Designing an antibody Fv against the sulfurtransferase TusA

This site on TusA poses a problem of mixed chemistry. Leucine, isoleucine and proline offer a nonpolar surface, while arginines, lysines and an aspartate lie close by. A binder has to cover the greasy part without leaving those charges stripped of water and unpaired.

The target sequence is: MTEHLLDARGLTCPLPILRARKQLKLLEAGQCLTVLATDPSARRDFPSFCAQTGQRLVEESCDADGVLRFVIEKGA

The starting Fv is: VH: EVQLQQSGAELVRPGALVKLSCKASGFTFEYDFMHWVKQRPEQGLEWIGRIFLDDGDTIYDPKFQGKASITADTSSNTAYLQLSSLTSEDTAVYYCARQVFSPEEYDKFYWGQGTSVTVSS VL: DIQMTQSPASLSVSVGETVTITCRASENIYNDLAWYQQKQGKSPQLLVYAASSLADGVPSRFSGSGSGTQYSLKINSLQSEDFGNYYCQHGYFLYPLTFGGGTKLEIK

In silico complex, binder last:
């Protein structure tokens, strides 16, 4: 499994989403992008983005330091 | 300072085709979108579609699929809206609206002055 | 598609009054909501983005609020220059956008 990472920590809305969109366009269906974010709005934005663009949100978590982690599977 | 200059008013016949332009001046941003919006006389705003100037990615409202075509020439900072098979329902003011995203410019929208299209039989 | 229902369609009010305009979305829109003002013969102008953030240069008598499917624009102490049309709009510009039907704010 090829891992792809986008470090969007420190970026504010909507930059994490826009960067994730660019990265996902480079992936083939079924490949995953992991995104790290610190803007609280990412909790709302990434599920909405995935639902509206046909990507699958595989994982969503938050570590002890408040860093949000999203794993997004590129859709068809 | 960002400015949008739209092409002049159009008086056209039914069945014709028209191509409107919207030239942006000022500066270029990493994430730069051009939207087109229709407003019929005394009516609300209808989004037609937008083009992402970075990669040319274009999406349309389903109601405008087949009616509208949005393109851009990044060398001249100009976006275009082409309307085909014109009818009286296409009589409207058409706005371009530029949206850019950067830390400094996120809260700014730039609207063109509008282009009036009149379709007369 | 997400439907935006804006109400009321029109208001007739006096200078100095407080006005509230609402938009209801057909599903959760995650605060992706903007408010615009449009004067007759002019381009729309952004008032509020992200449901509650005031755009640059917009007077503090304007405020946005809401979450989920329910959003409001409030105008305190109306001024004569506030009369015109108001629209809510949903969507980051990555997706199809939707405008509400509009609210015409008239002097009483």
């Amino acid at each position: 499994m090829t891992e792809h990472l986008l470090d969007a920590r420190g970026l504010t809305c909507p930059l994490p989403i826009l960067r994730a969109r660019k990265q996902l366009k480079l992936l083939e269906a079924g490949q995953c992008l992991t995104v790290l974010a610190t803007d609280p709005s990412a909790r709302r934005d990434f599920p909405s983005f995935c639902a509206q663009t046909g990507q699958r949100l595989v994982e969503e978590s938050c570590d002890a330091d408040g860093v949000l982690r999203f794993v997004i599977e590129k859709g068809a | 300072e960002v400015q949008l200059q739209q092409s002049g008013a159009e008086l056209v016949r039914p069945g014709a085709l028209v191509k409107l332009s919207c030239k942006a001046s000022g500066f270029t941003f990493e994430y730069d979108f051009m939207h087109w919006v229709k407003q019929r006389p005394e009516q609300g705003l209808e989004w037609i579609g937008r083009i992402f100037l970075d990669d040319g990615d274009t999406i349309y409202d389903p109601k405008f699929q087949g009616k509208a075509s949005i393109t851009a020439d990044t060398s001249s900072n100009t976006a275009y809206l082409q309307l085909s098979s014109l009818t009286s329902e296409d009589t409207a003011v058409y706005y371009c609206a530029r949206q850019v995203f950067s830390p400094e410019e996120y809260d700014k929208f730039y609207w063109g002055q509008g282009t009036s299209v009149t379709v007369s039989s | 598609d997400i439907q935006m229902t804006q109400s009321p369609a029109s208001l007739s009010v006096s200078v100095g009054e407080t006005v509230t305009i609402t938009c209801r979305a057909s599903e959760n829109i995650y605060n992706d909501l903007a408010w615009y003002q449009q004067k007759q013969g002019k381009s729309p102008q952004l008032l509020v983005y992200a449901a509650s953030s005031l755009a640059d240069g917009v007077p503090s008598r304007f405020s946005g609020s809401g979450s989920g499917t329910q959003y409001s624009l409030k105008i305190n102490s109306l001024q004569s220059e506030d009369f015109g049309n108001y629209y809510c709009q949903h969507g980051y510009f990555l997706y199809p956008l939707t405008f509400g039907g509009g609210t015409k704010l008239e002097i009483k």

Numbering runs sequentially along each chain, without an antibody numbering scheme. Binder residues are marked VH or VL, and unmarked residues belong to the target. All structures and binding effects here are computed, and only experiments could confirm them. Each step modifies the baseline, the best design so far.

Step 1 combines VH Y31F, P103E and D107N. VH Y31, in CDR-H1, rests against L15, L18 and K22, while the other two, in CDR-H3, make no stable contact. The set is predicted to be beneficial and becomes the baseline. VH F31 covers L15, L18 and R19, and VH E103 lies against L11 and forms a salt bridge with R19. Both plausibly help, though their shares cannot be separated.

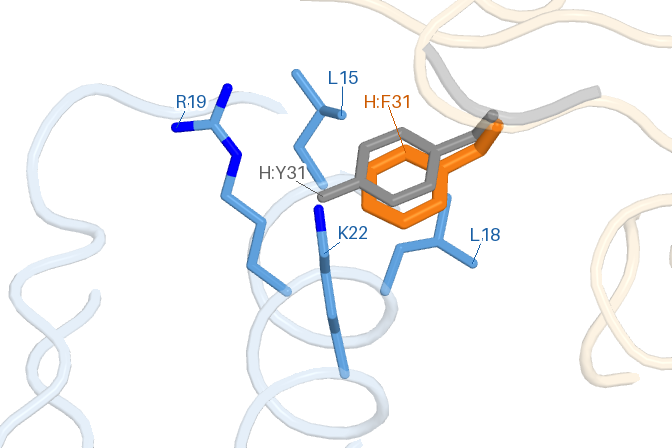
VH Y31F beside L15, L18, R19 and K22, with the old side chain gray, the new one orange and target residues blue. In every panel, a dashed line is a polar contact in that particular model; the text follows the consensus of the predictions, so the two can differ.

Step 2 makes one change, VH D32Q, at a CDR-H1 position with no steady hold on the target. It is predicted to be neutral, and the baseline stands. Glutamine makes no contact either, so the charge here seems to matter little.

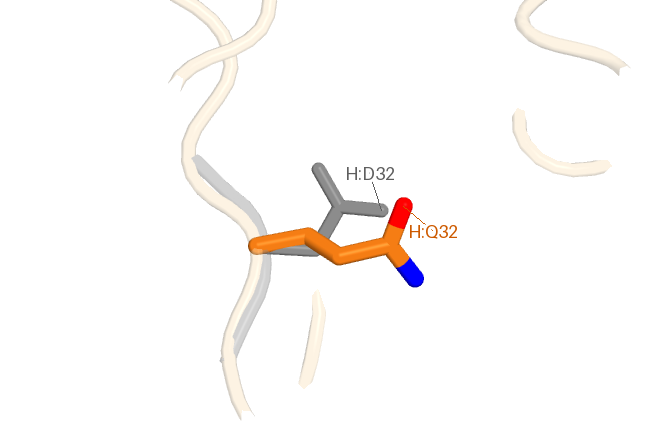
VH D32Q, with no target residue near enough to draw.

Step 3 tests VH F52L in CDR-H2, where the phenylalanine leans on R21. This design is predicted to bind more tightly and is carried forward. Leucine only grazes R21, so the contacts do not explain the gain.

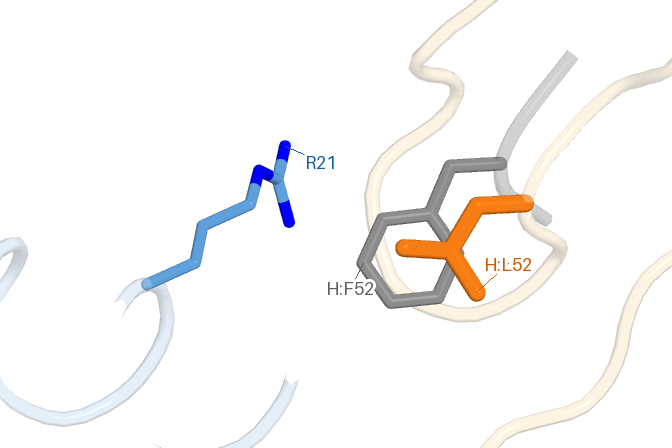
VH F52L next to R21.

Step 4 joins VH D32Q and L52Y with VL Y95S. The first site is out of contact and the second brushes R21, whereas VL Y95, in CDR-L3, hydrogen-bonds to R44, D45 and S48. The combination is predicted to be harmful and is dropped. VH Y52 packs against R21, but VL S95 reaches nothing. The lost hydrogen bonds or the return of a ring at VH 52 could be responsible.

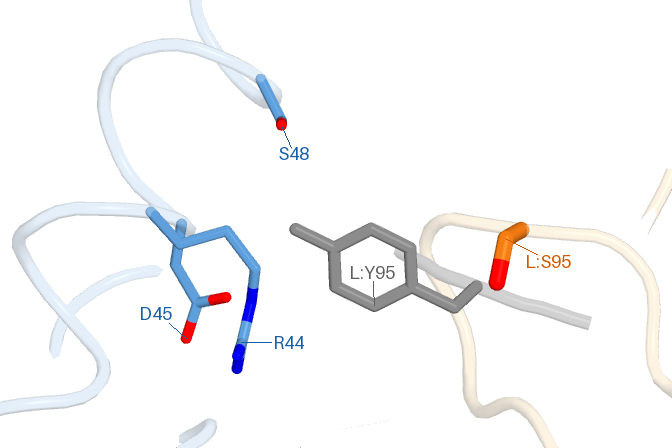
VL Y95S with R44, D45 and S48.

Step 5 changes three CDR-H1 neighbours: VH D32Y, F33L and M34L. Only VH F33 touches the target, at L18. The variant is predicted to bind worse, so the baseline stays. None of the new side chains makes steady contact, and new salt bridges from VH D54 to R21 and K25 do not compensate. Leucine may be too short to replace the ring against L18.

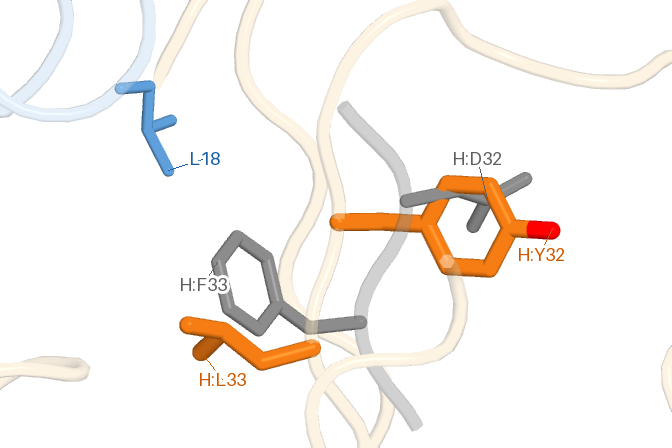
VH F33L and D32Y near L18.

Step 6 brings together VH G56L and Y106G with VL Y30D and Y95S. VH G56 is out of contact, while VH Y106 covers T12, C13 and P14 and hydrogen-bonds to the C13 backbone. VL Y30, in CDR-L1, lies on P40, S41 and R44, and VL Y95 bonds to R44, D45 and S48. Together they are predicted to be neutral and are not kept. VH 106 and VL 95 lose their contacts, but VL D30 forms a salt bridge with R44, which may offset the losses.

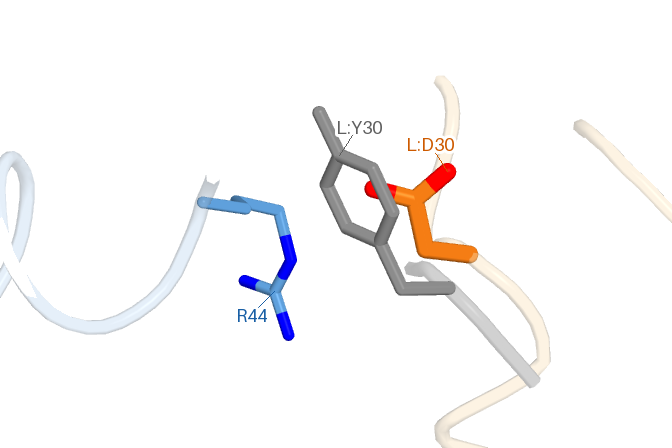
VL Y30D beside R44, with the old binder laid onto the new pose.

Step 7 pairs VL Y30D with VL S53N and L97Y. Of the old residues, only the tyrosine touches the target, at P40, S41 and R44. The trio is predicted to be helpful and becomes the baseline. VL D30 and the existing VL D32 both form salt bridges with R44, and VL Y95 shifts toward Q52. Charge pairing is the likeliest benefit, since the other two new residues make no contact, although indirect effects remain possible.

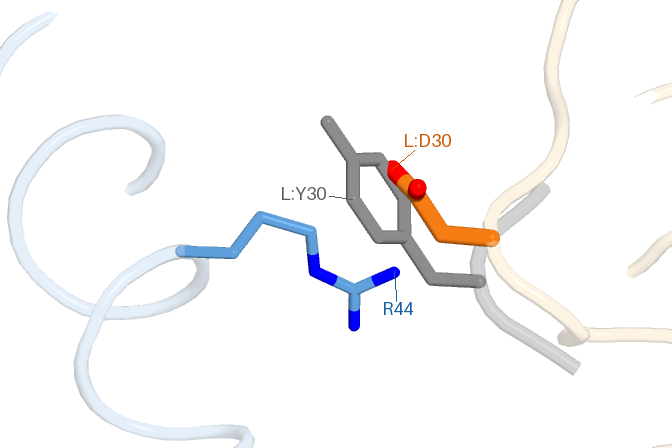
VL Y30D and R44, with the previous binder superimposed on the new pose.

Step 8 introduces VH F101L with VL I29T, D30L and F93S. VH F101 covers P14, L15 and L18, and VL F93 covers P14, I17 and L18. VL I29 skims R44, and VL D30 pairs with it. The result is predicted to bind more weakly and is discarded. VH L101 keeps only P14, VL S93 hardly reaches the target, and VL L30 cannot make a salt bridge. Nonpolar coverage and charge pairing both shrink, and either could explain the loss.

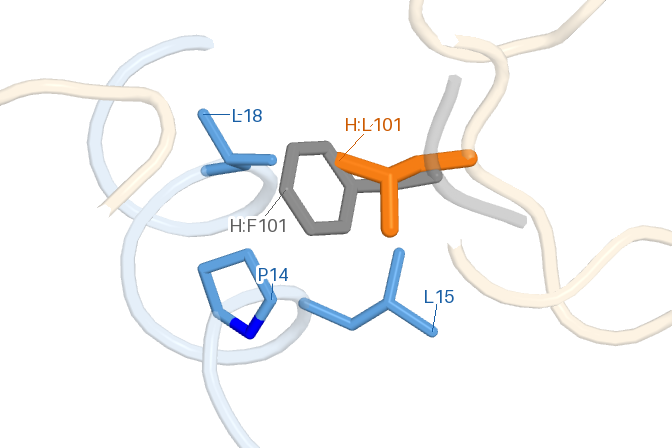
VH F101L against P14, L15 and L18.

Step 9 combines VH M34Q, L52Y and Y106G with VL Y95S. VH M34 has no contact, VH L52 grazes R21, VH Y106 spans T12 through L15, and VL Y95 bonds to Q52. These changes are predicted to be deleterious, leaving the baseline in place. VH Y52 packs on R21 while VH 106 and VL 95 let go. The same two truncations appear in neutral step 6, but here no new pairing with R44 balances them, and the ring at VH 52 may add a cost.

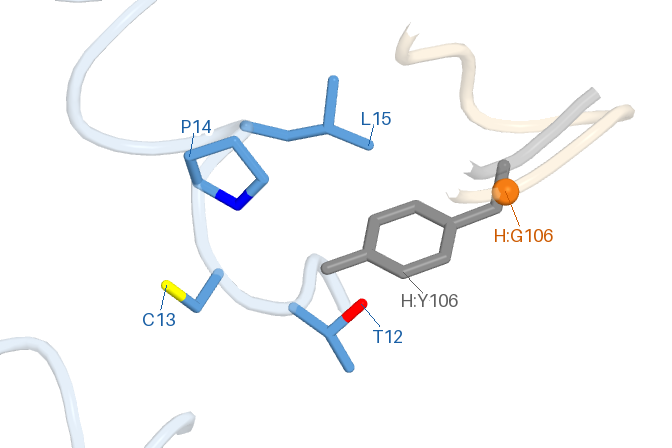
VH Y106G beside T12, C13, P14 and L15.

Step 10 tries VH Y106P with VL D30Y and Y95G, at residues touching T12 through L15, R44 and Q52, respectively. The design is predicted to bind worse and is set aside. Proline only brushes T12 and P14, and glycine contacts nothing. VL Y30 still rests on R44, but the salt bridges from both VL 30 and VL D32 disappear, a probable part of the penalty.

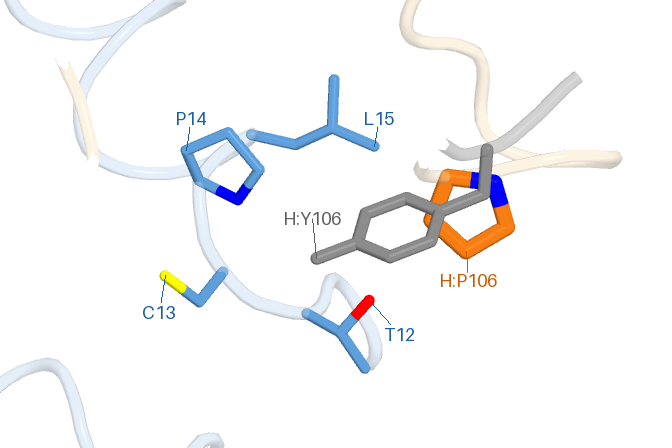
VH Y106P near T12, C13, P14 and L15.

Step 11 makes VH F31W with VL Y92F and L94P. VH F31 sits on L15, L18 and R19, VL Y92 hydrogen-bonds to D45, and VL L94 packs against F49. The set is predicted to be strongly deleterious and is rejected. The pose shifts: VH W31 meets L18 and K22, VL F92 moves onto P14, I17 and L18, and VL P94 loses F49. Without its hydroxyl, VL 92 cannot keep the bond to D45, and proline may also distort CDR-L3.

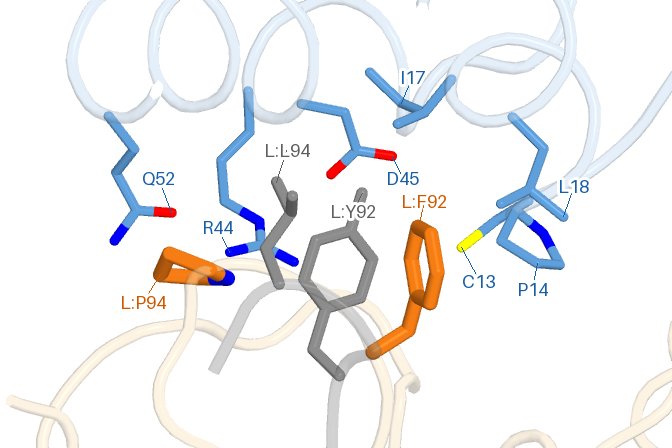
VL Y92F and L94P among P14, I17, L18, R44, D45 and Q52.

Step 12 tests VH D57S and Y106R with VL F93V. VH D57 forms a salt bridge with R21, VH Y106 spans T12 through L15, and VL F93 covers P14, I17 and L18. The changes are predicted to be harmless, but without a gain they are not adopted. Serine hydrogen-bonds to R21, valine keeps P14 and L18, and VL L94 picks up I17, so the smaller residues seem to preserve enough. VH R106 merely grazes T12, suggesting that the tyrosine is dispensable.

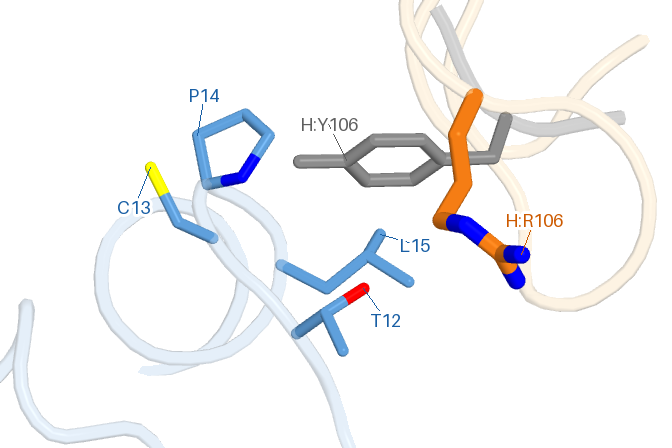
VH Y106R alongside T12, C13, P14 and L15.

Step 13 combines VH F33Y with VL D32T and L94M, whose original residues meet L18, R44 and F49, respectively. This variant is predicted to bind far more weakly, and the baseline holds. VH Y33 keeps L18 and VL M94 touches I17 and F49, but VL T32 loses the salt bridge. Meanwhile VH D55 loses its pairing with R21, and the positive VH R50 comes close to that arginine. Poorer electrostatics at both arginines is a reasonable explanation.

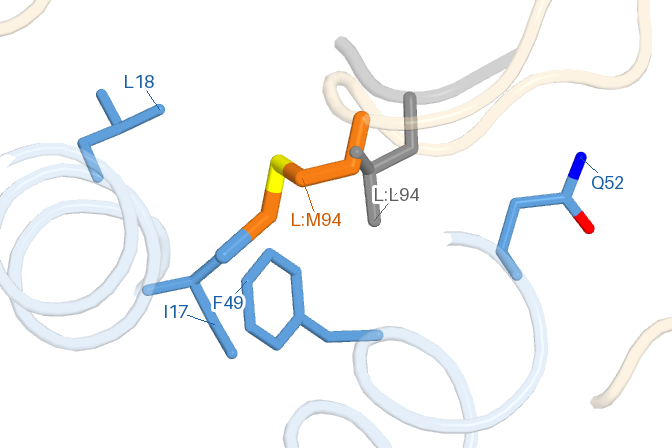
VL L94M with I17, L18, F49 and Q52.

Step 14 applies VH F33K and E103D with VL D30Y. VH F33 rests on L18, VH E103 touches L11 and pairs with R19, and VL D30 pairs with R44. The combination is predicted to be very harmful and is dropped. Lysine abandons L18, the shorter aspartate misses R19, and tyrosine gives up the salt bridge to R44. A positive charge probably suits VH 33 poorly, facing a leucine on a basic helix.

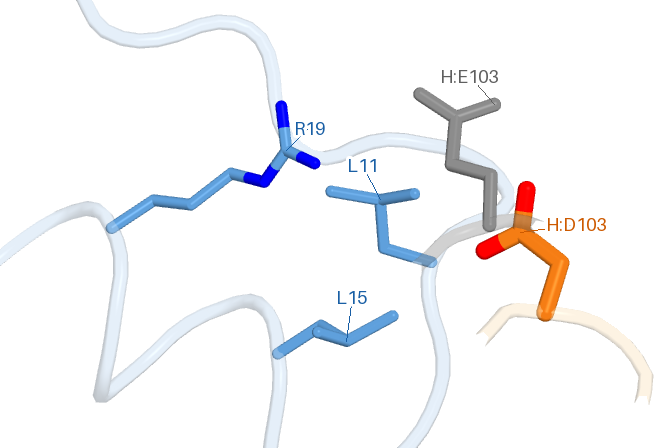
VH E103D near L11, L15 and R19.

Step 15 makes VH F33Q and Y106F with VL Y92G, at residues contacting L18, T12 through L15, and D45, respectively. It is predicted to bind much worse and is not kept. VH F106 retains C13 and P14, but VH Q33 scarcely touches L18, and VL G92 has no side chain to offer D45. Because VH 106 tolerates larger changes elsewhere, the other two are the likelier causes.

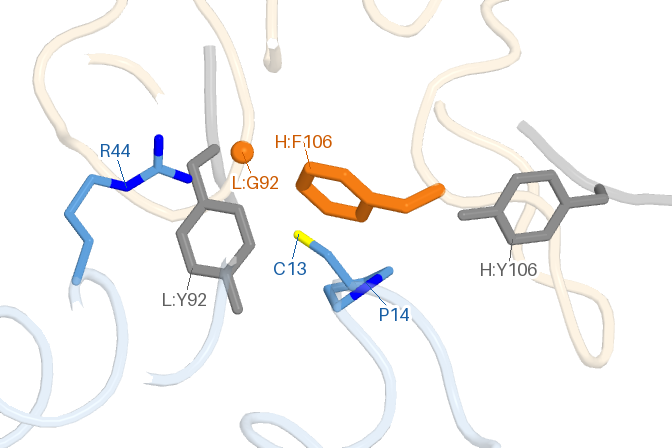
VH Y106F and VL Y92G with C13, P14 and R44, the old binder overlaid on the new pose.

Step 16 changes VH E30I, L52Q and Y106L. In the baseline, VH E30 forms a salt bridge with R19, VH L52 brushes R21, and VH Y106 spans T12 through L15. The set is predicted to be severely deleterious and is rejected. No reliable pose emerges, so contacts cannot show why, though losing an acid beside the basic helix may contribute.

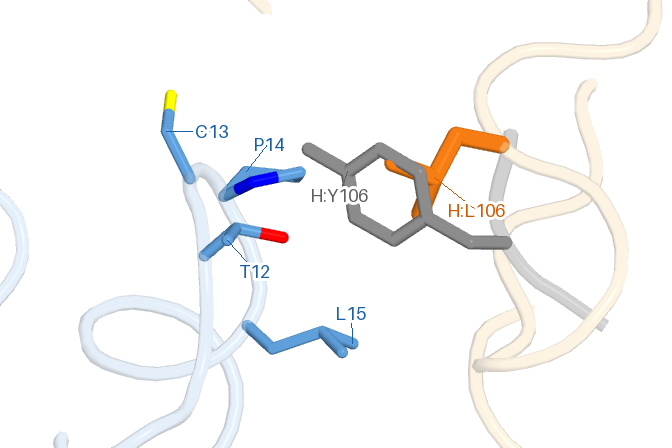
VH Y106L with T12, C13, P14 and L15.

Step 17 combines VH M34Q, E103Q and Y106H with VL G91D. VH M34 and VL G91 are out of contact, VH E103 meets L11 and R19, and VH Y106 spans T12 through L15. The design is predicted to bind better and becomes the baseline. VH Q103 keeps L11 and trades the salt bridge for a hydrogen bond to the G10 backbone, while VH E30 and D54 pair with K22. The other new residues make no steady contact. The rearranged polar contacts may explain the gain, but no single change can take credit.

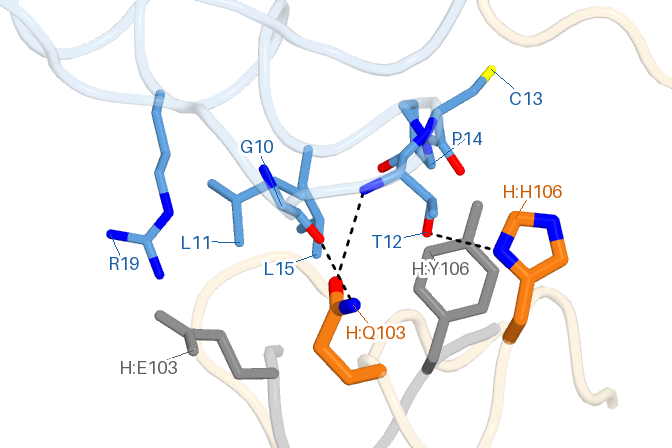
VH Y106H and E103Q beside the G10 to L15 stretch and R19.

This design is the best overall, and it is predicted to bind far better than the start, with a confidently modelled interface. It carries VH Y31F, M34Q, F52L, P103Q, Y106H and D107N, and VL Y30D, S53N, G91D and L97Y.

Its sequence is: VH: EVQLQQSGAELVRPGALVKLSCKASGFTFEFDFQHWVKQRPEQGLEWIGRILLDDGDTIYDPKFQGKASITADTSSNTAYLQLSSLTSEDTAVYYCARQVFSQEEHNKFYWGQGTSVTVSS VL: DIQMTQSPASLSVSVGETVTITCRASENIDNDLAWYQQKQGKSPQLLVYAASNLADGVPSRFSGSGSGTQYSLKINSLQSEDFGNYYCQHDYFLYPYTFGGGTKLEIK

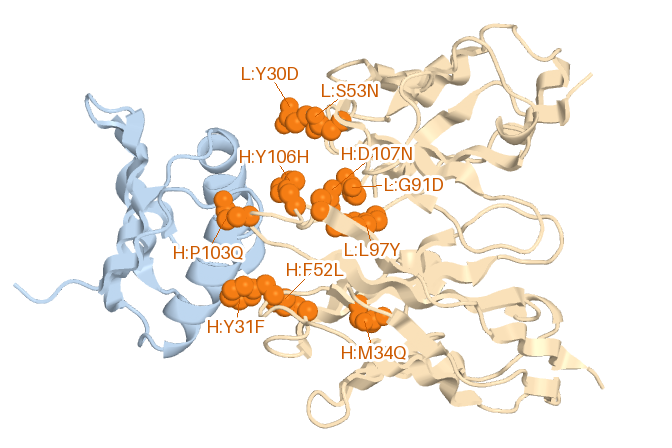
The whole final complex, with the target pale blue, the binder pale orange and side chains that differ from the start as orange spheres.

The predictions favor nonpolar cover for P14, L15, I17 and L18, supplied by phenylalanines at VH 31, 33 and 101 and at VL 93, where valine is also tolerated. Around this core they favor acids: VH E30 and D54 for K22, VH D55 for R21 and K25, VH D57 (or a hydrogen-bonding serine) for R21, and aspartates at VL 30 and 32 near R44. VL Y92 offers a hydroxyl to D45, VL L94 covers F49, and glutamine or glutamate at VH 103 reaches L11. Leucine is preferred to phenylalanine at VH 52, while VH 106 need not contact the target.

The predictions argue against replacing VH F33, removing the VL Y92 hydroxyl, giving up the acids near R44, or shrinking several core side chains at once. Most of that evidence comes from grouped changes, so the overall pattern is firmer than the verdict on any one residue.